The target is a transcription elongation factor from Actinomycetes.

Target sequence: MDASTDWTEDRKQRIRAALRDRAEQDLQASRQAAAAQASAARLDEDASYDADALSQSDEAGELSGLQDDAVARQERLLAQIDELDLSVREAAGPGAVVAFGGDHYLVGVVAGELDVDGVRIEGIAADSPVAAAIAGKRAGETFTVNGVEQRLDLVV

Starting binder sequence: SNRHERSLPPEVREKLVTLLELLFNVPTEGMSDEEVIESAEMLMPGATIERMVSIKDRIFPPPQ

Here is the predicted structure of the unmutated complex.
């Protein structure tokens, strides 16, 4: 077995799967919250109609709009994960997994810490100073951020 | 609207601000301690403040 396969397309696709699982769970939770608010906002078809119910419907309608905005943000995150190019590569950039400082990072999507095959992976925002400092660099090269020089131990 | 605001020791706040700005590109000017914590929890869900500080210290170790 070739040692280079430790960071293979298969492992990169498991990272996508973990990102999608997290994002789908969060989206489902956001949708459930929005549905609960929408149900509270409208009159129950099985219940008696009265003026108090109409007043509560208006207030819940405003909250339902805020929950729908959260759903839209989560839907965009899921689309970003699906569009991320996770192919194995030699130069740091969006979709790369990099290692420095004893930790692993995924460039381009911030969705919380992942644990994939026992490796903890944290996101780096694509437009962050760290992402800019490592852009285009390869394993073995150094970069400096916040006055600290570090070496990229891995780029995949 | 105010009774549950968490506070941070100044050195811990500085470390979280560093992560927010340099790893996540979040501007932190004018944020309260609670706003810093909430932003960090949103970007690093499930991470404790201790874990966040550990990450900051590995990426940007203190001067020797």
């Amino acid at each position: 077995m070739d040692a280079s396969t430790d960071w293979t397309e298969d492992r990169k696709q498991r990272i996508r799967a973990a990102l999608r699982d997290r994002a789908e769970q969060d989206l489902q939770a956001s949708r459930q919250a929005a549905a609960a608010q929408a149900s509270a906002a409208r009159l129950d078809e099985d219940a008696s109609y009265d003026a108090d119910a109409l007043s509560q419907s208006d207030e819940a309608g405003e909250l339902s709009g805020l929950q729908d905005d959260a759903v839209a943000r989560q839907e965009r995150l899921l689309a970003q994960i699906d569009e991320l190019d996770l192919s194995v590569r030699e130069a740091a950039g969006p979709g790369a997994v990099v290692a420095f400082g004893g930790d692993h990072y995924l460039v381009g999507v911030v969705a919380g810490e992942l644990d994939v095959d026992g490796v903890r992976i944290e996101g780096i925002a694509a437009d962050s100073p760290v992402a800019a400092a490592i852009a285009g660099k390869r394993a073995g090269e150094t970069f400096t951020v916040n006055g600290v020089e570090q070496r990229l131990d891995l780029v995949v | 609207s105010n009774r549950h605001e968490r506070s941070l020791p100044p050195e811990v706040r500085e470390k979280l601000v560093t992560l927010l700005e340099l790893l996540f590109n979040v501007p932190t000017e004018g944020m309260s301690d609670e706003e810093v914590i909430e932003s960090a929890e949103m970007l690093m869900p499930g991470a404790t403040i201790e874990r966040m500080v550990s990450i900051k210290d590995r990426i940007f170790p203190p001067p020797q």

All structures and binding outcomes here are computed predictions, untested by experiment.

## Round 1: L43N

The binder is changed by L43N, and predicted binding improves. This helix 2 position rests against target V110 as either leucine or asparagine, so the contacts do not explain the gain. The variant becomes the baseline, the best design so far.

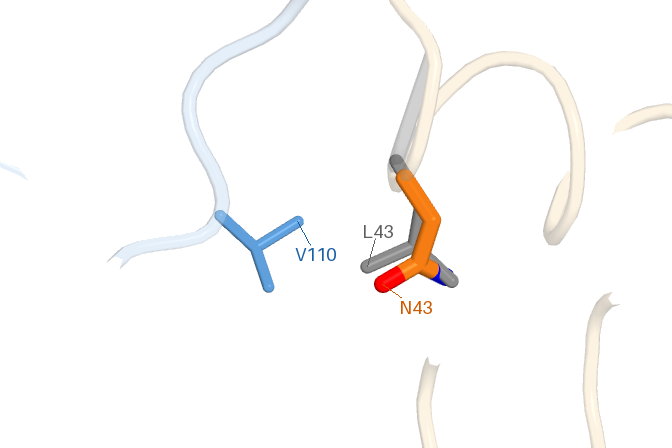
L43N beside target V110, with the old side chain in gray, the new one in orange and the target in blue. The close-ups each come from a single predicted structure, whose polar contacts are dashed; some don't hold up in repeat predictions, and the text doesn't count them.

## Round 2: R51E and R58G

Judged against the baseline, the R51E/R58G variant's predicted hold is looser. In helix 3, binder R51 loses salt bridges to target D103 and E113, and binder R58 loses its own to D103. The replacements only graze the target. Removing positive charge from an acidic patch is a likely cause, although contacts also shift elsewhere. Neither mutation is kept.

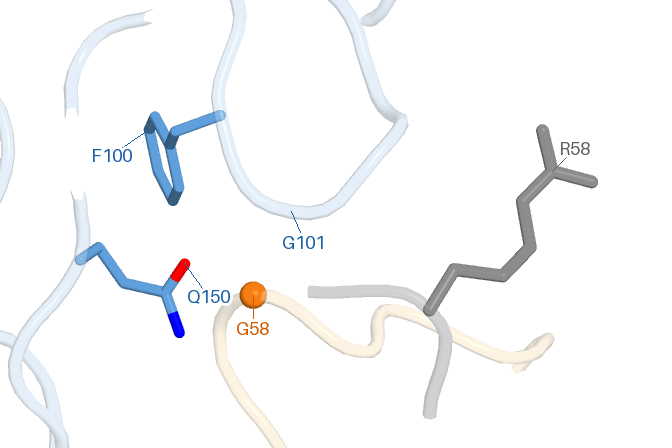
R58G near target F100, G101 and Q150, with the old binder laid onto the new pose.

## Round 3: L23T and R51T

Together, L23T and R51T are computed to be strongly unfavorable for binding. In the baseline, L23 in binder helix 1 nestles against target I124 and V130, while binder R51 supplies salt bridges. The variant cannot be placed reliably. Threonine offers less nonpolar surface than leucine and no charge, so either mutation could be responsible. Both are dropped.

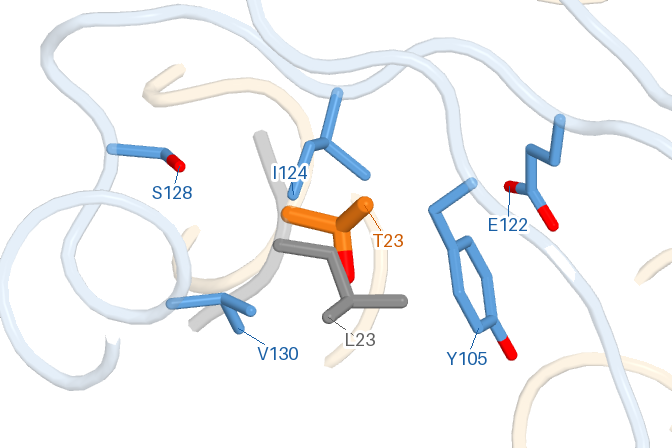
L23T with target Y105, I124 and V130.

## Round 4: L23F and P45K

L23F with P45K is predicted to make the binder more potent than the baseline. Binder F23 retains contact with target I124 and V130 and also reaches F100 and Y105, suggesting a better-filled hydrophobic pocket. In the binder loop, K45 gains a backbone hydrogen bond with target E113, plausibly because lysine has the amide hydrogen that proline lacks. Binder R51 also adds a salt bridge to target E122. The mutations cannot be credited separately, and both enter the baseline.

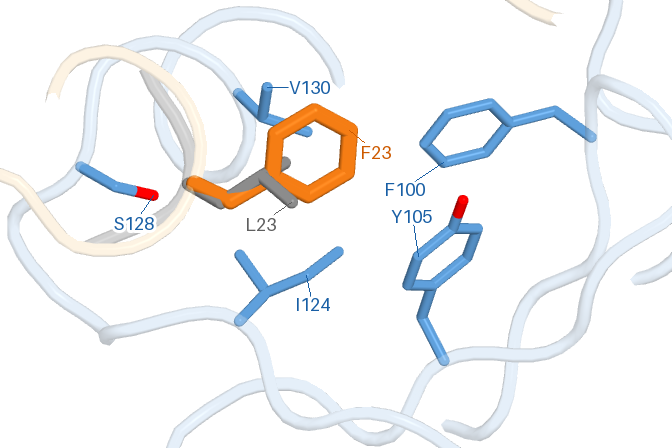
L23F among target F100, Y105, I124 and V130.

## Round 5: F23D and I59L

With F23D and I59L, the modelled binder appears to bind far less tightly. No dependable bound arrangement emerges. Aspartate would put a charge into the hydrophobic pocket that binder F23 occupies, which seems more disruptive than reshaping I59 in helix 3, beside target F100 and Q150. That remains an inference, and both mutations are discarded.

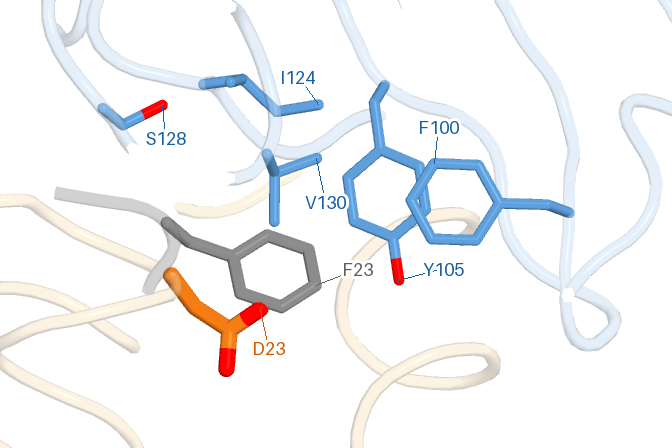
F23D laid onto the earlier design's pose, among target F100, Y105, I124 and V130.

## Round 6: F24V

The binder receives F24V, and a large impairment of predicted binding follows. This helix 1 position still touches target V110, but binder K45 loses its backbone bond with target E113, and binder R51 no longer lies against target R120. The larger ring may help seat neighboring parts of the interface. F24 stays.

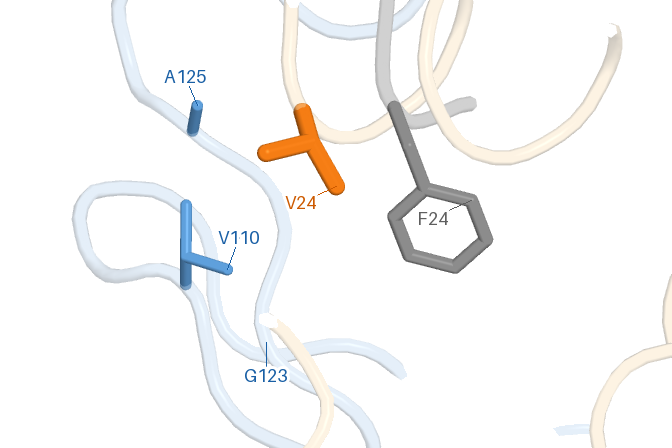
F24V with target V110, G123 and A125.

## Round 7: T18S

Compared with the baseline, the T18S variant's predicted hold is about the same. Both threonine and serine at this helix 1 position only brush target N146, so the missing methyl group probably matters little. The baseline retains T18.

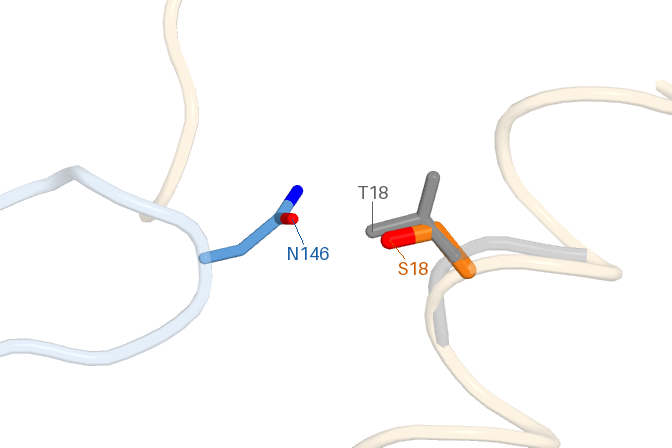
T18S beside target N146.

## Round 8: R51K and R58K

The pairing of R51K and R58K is strongly unfavorable for predicted binding. Binder R51 bridges to target D103, E113 and E122, whereas K51 reaches only E113. Binder K58 stays near target G101 and gains a backbone bond to Q150, but loses the salt bridge to D103. Charge is unchanged, which suggests that arginine's reach and broad hydrogen-bonding group matter at one or both positions. The arginines remain.

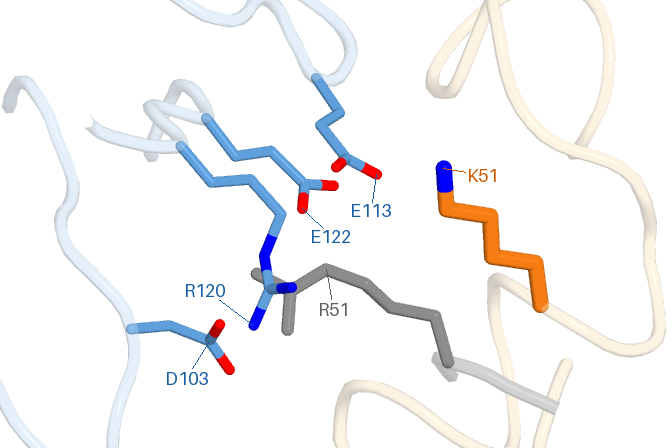
R51K with target D103, E113, R120 and E122.

## Round 9: I59H

I59H is expected to render the binder less potent than the baseline. Histidine preserves the contact with target F100 and the backbone bond to Q150, and adds hydrogen bonds to target D103 and Y105. These may not repay the cost of burying a polar ring and losing isoleucine's close fit against Q150. I59 is retained.

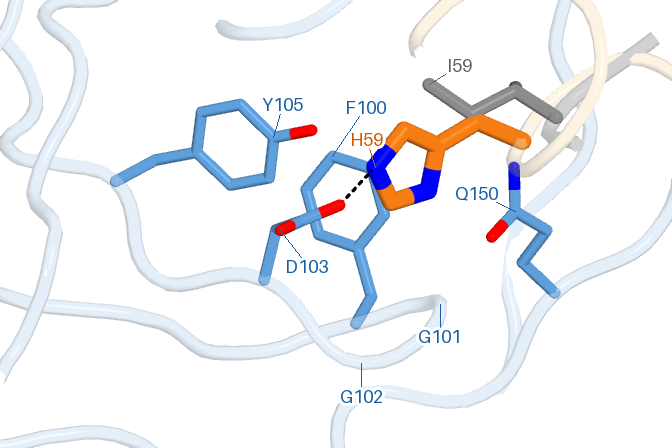
I59H near target F100, D103, Y105 and Q150, with the old binder laid onto the new pose.

## Round 10: N25R

With N25R, the binder is predicted to bind much less tightly. N25, in the loop after binder helix 1, hydrogen-bonds to the backbone and side chain of target D127. Arginine exchanges these bonds for a salt bridge to the same residue, apparently a poor substitute for the short amide's precise fit. The baseline stands.

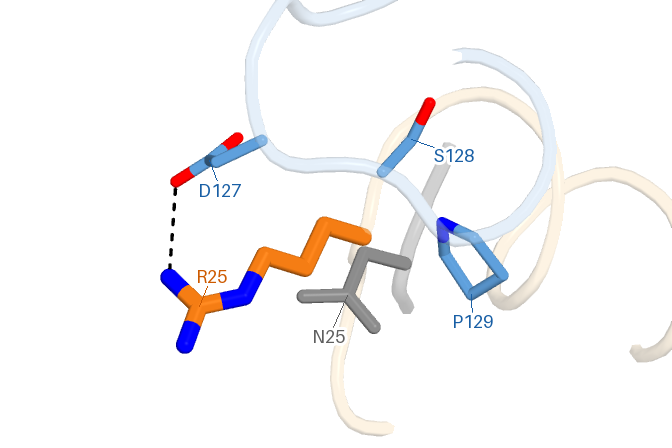
N25R beside target D127, S128 and P129.

## Round 11: K56H

The binder is altered by K56H, and the computed result is enhanced binding. Neither lysine nor histidine at this helix 3 position makes lasting contact with the target, so direct contacts offer no explanation. K56H joins the baseline.

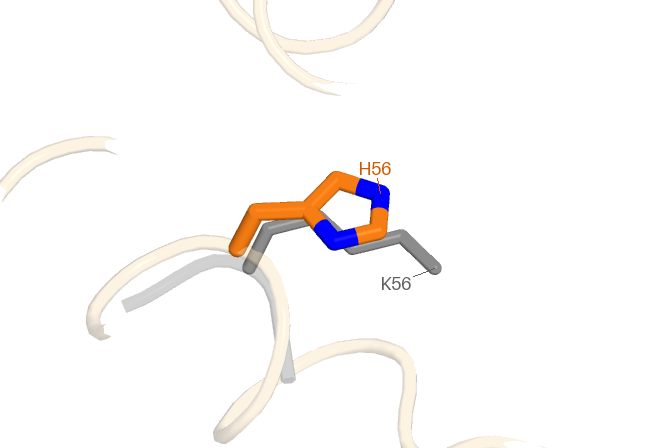
K56H, with no target residue close enough to be drawn.

## Round 12: L22R

Relative to the baseline, the L22R variant's predicted hold is far looser. L22 in binder helix 1 sits against target P129, V145 and N146 and shares a backbone hydrogen bond with V130. With arginine, the binder's placement becomes uncertain, probably because a long, charged side chain is ill suited to this largely nonpolar site. L22 stays.

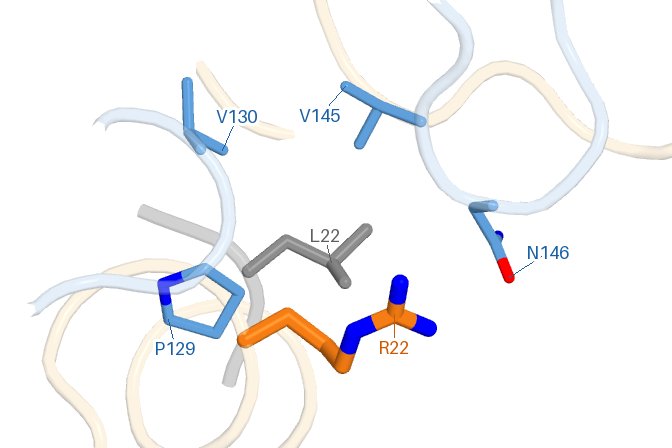
L22R with target P129, V130, V145 and N146.

## Round 13: K45Y and A47H

In combination, K45Y and A47H are modelled as highly unfavorable for binding. In the current baseline, binder K45 forms a salt bridge with target D26 and backbone bonds to target R22 and E113. Tyrosine loses these, though it hydrogen-bonds to D26. In the same binder loop, H47 keeps alanine's contact with E113 and adds a bond to target E122, while binder R51 loses its bridge to target D103. The bulkier rings may disturb this polar network, and neither is kept.

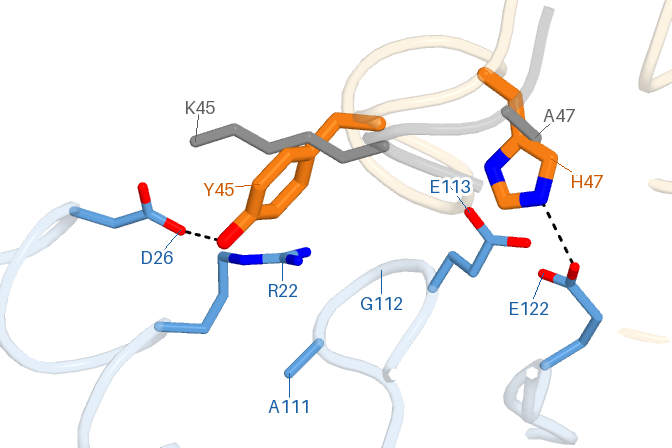
K45Y and A47H with target R22, D26, E113 and E122.

## Round 14: M44F and I55F

M44F with I55F is predicted to leave the binder less potent. Binder loop position 44 stays against target E122, while position 55 in helix 3 moves from E122 to target D103 and Y105. The binder loses the links from N43, K45 and R51 to target V110, E113 and D103, respectively. Crowding by either ring is a possible cause. The baseline is unchanged.

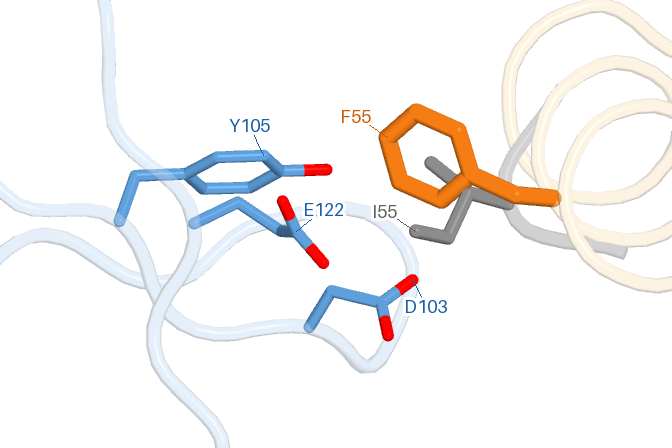
I55F with target D103, Y105 and E122.

## Round 15: A47G

With A47G, the modelled binder appears to bind less tightly. Alanine leans on target E113, whereas glycine hardly reaches it. The missing methyl group, a more flexible loop or both could account for the decline. A47 is retained.

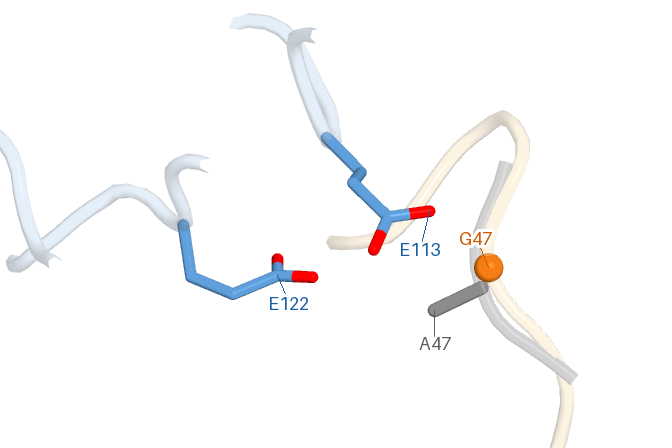
A47G near target E113 and E122.

## Round 16: F23W and N25V

The binder takes on F23W and N25V, and predicted binding falls sharply. The variant has no trustworthy placement on the target. Tryptophan may be too large for the pocket around binder F23, and valine's side chain cannot reproduce the hydrogen bonds from binder N25 to target D127. The effects cannot be separated, and both mutations are dropped.

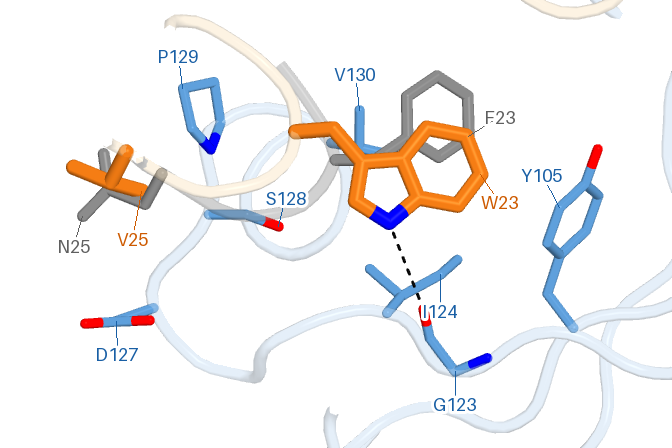
F23W and N25V with target Y105, I124, D127 and V130.

## Round 17: A47R

Judged against the baseline, the A47R variant's computed hold is much looser. Arginine keeps alanine's contact with target E113 and adds salt bridges to E113 and E122, but approaches the positive charge of target R120. Binder F23, M44 and K45 lose interactions with target S128, E122 and R22, respectively. Repulsion and bulk may outweigh the new bridges. A47 stays.

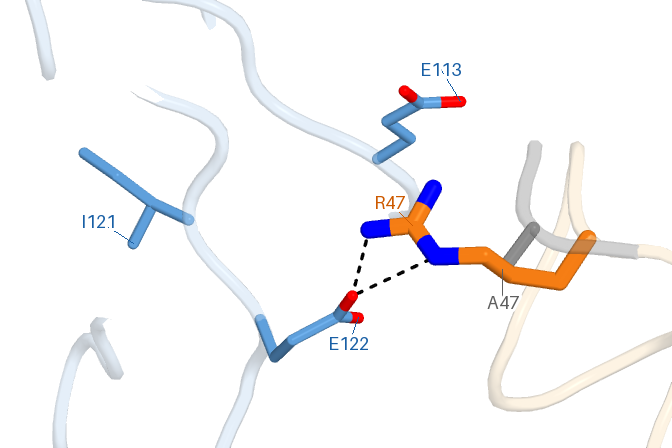
A47R with target E113, I121 and E122.

## Final design

The best design carries L23F, L43N, P45K and K56H. Its predicted binding is far better than that of the starting binder, and its interface is modelled with confidence.

Final binder sequence: SNRHERSLPPEVREKLVTLLELFFNVPTEGMSDEEVIESAEMNMKGATIERMVSIHDRIFPPPQ

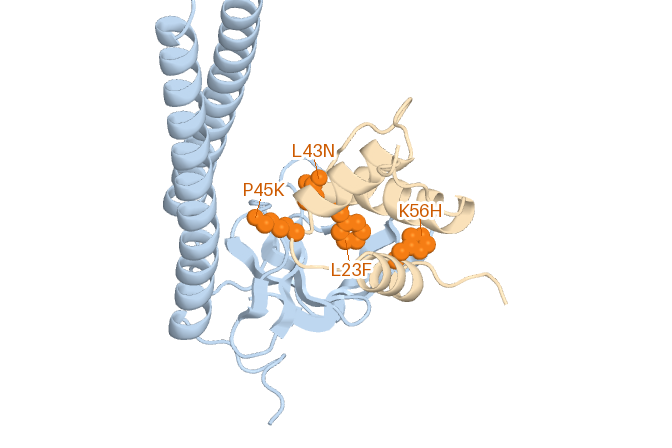
The final complex, with the target in pale blue, the binder in pale orange and the side chains that differ from the start as orange spheres.

## What the predictions favor

The predictions favor a hydrophobic anchor on binder helix 1: leucine at 22 against target P129 and V145, phenylalanine at 23 among target F100, Y105, I124 and V130, and phenylalanine at 24 against target V110. Backbone hydrogen bonds accompany this anchor, and a short amide at binder position 25 suits target D127.

In the binder loop, they favor alanine at 47 and support lysine at 45, near target D26 and E113, although that lysine is never tested alone. In helix 3, they favor arginines at 51 and 58 facing the target's acidic D103, E113 and E122, and nonpolar isoleucine at 59 against target F100. Binder N43 and H56 help for reasons the contacts leave open.

The predictions disfavor charge in the hydrophobic anchor, valine at 24, lysine in place of both arginines, and either shrinking or enlarging A47. Extra hydrogen bonds or salt bridges do not ensure better predicted binding when they come at the expense of an existing close fit.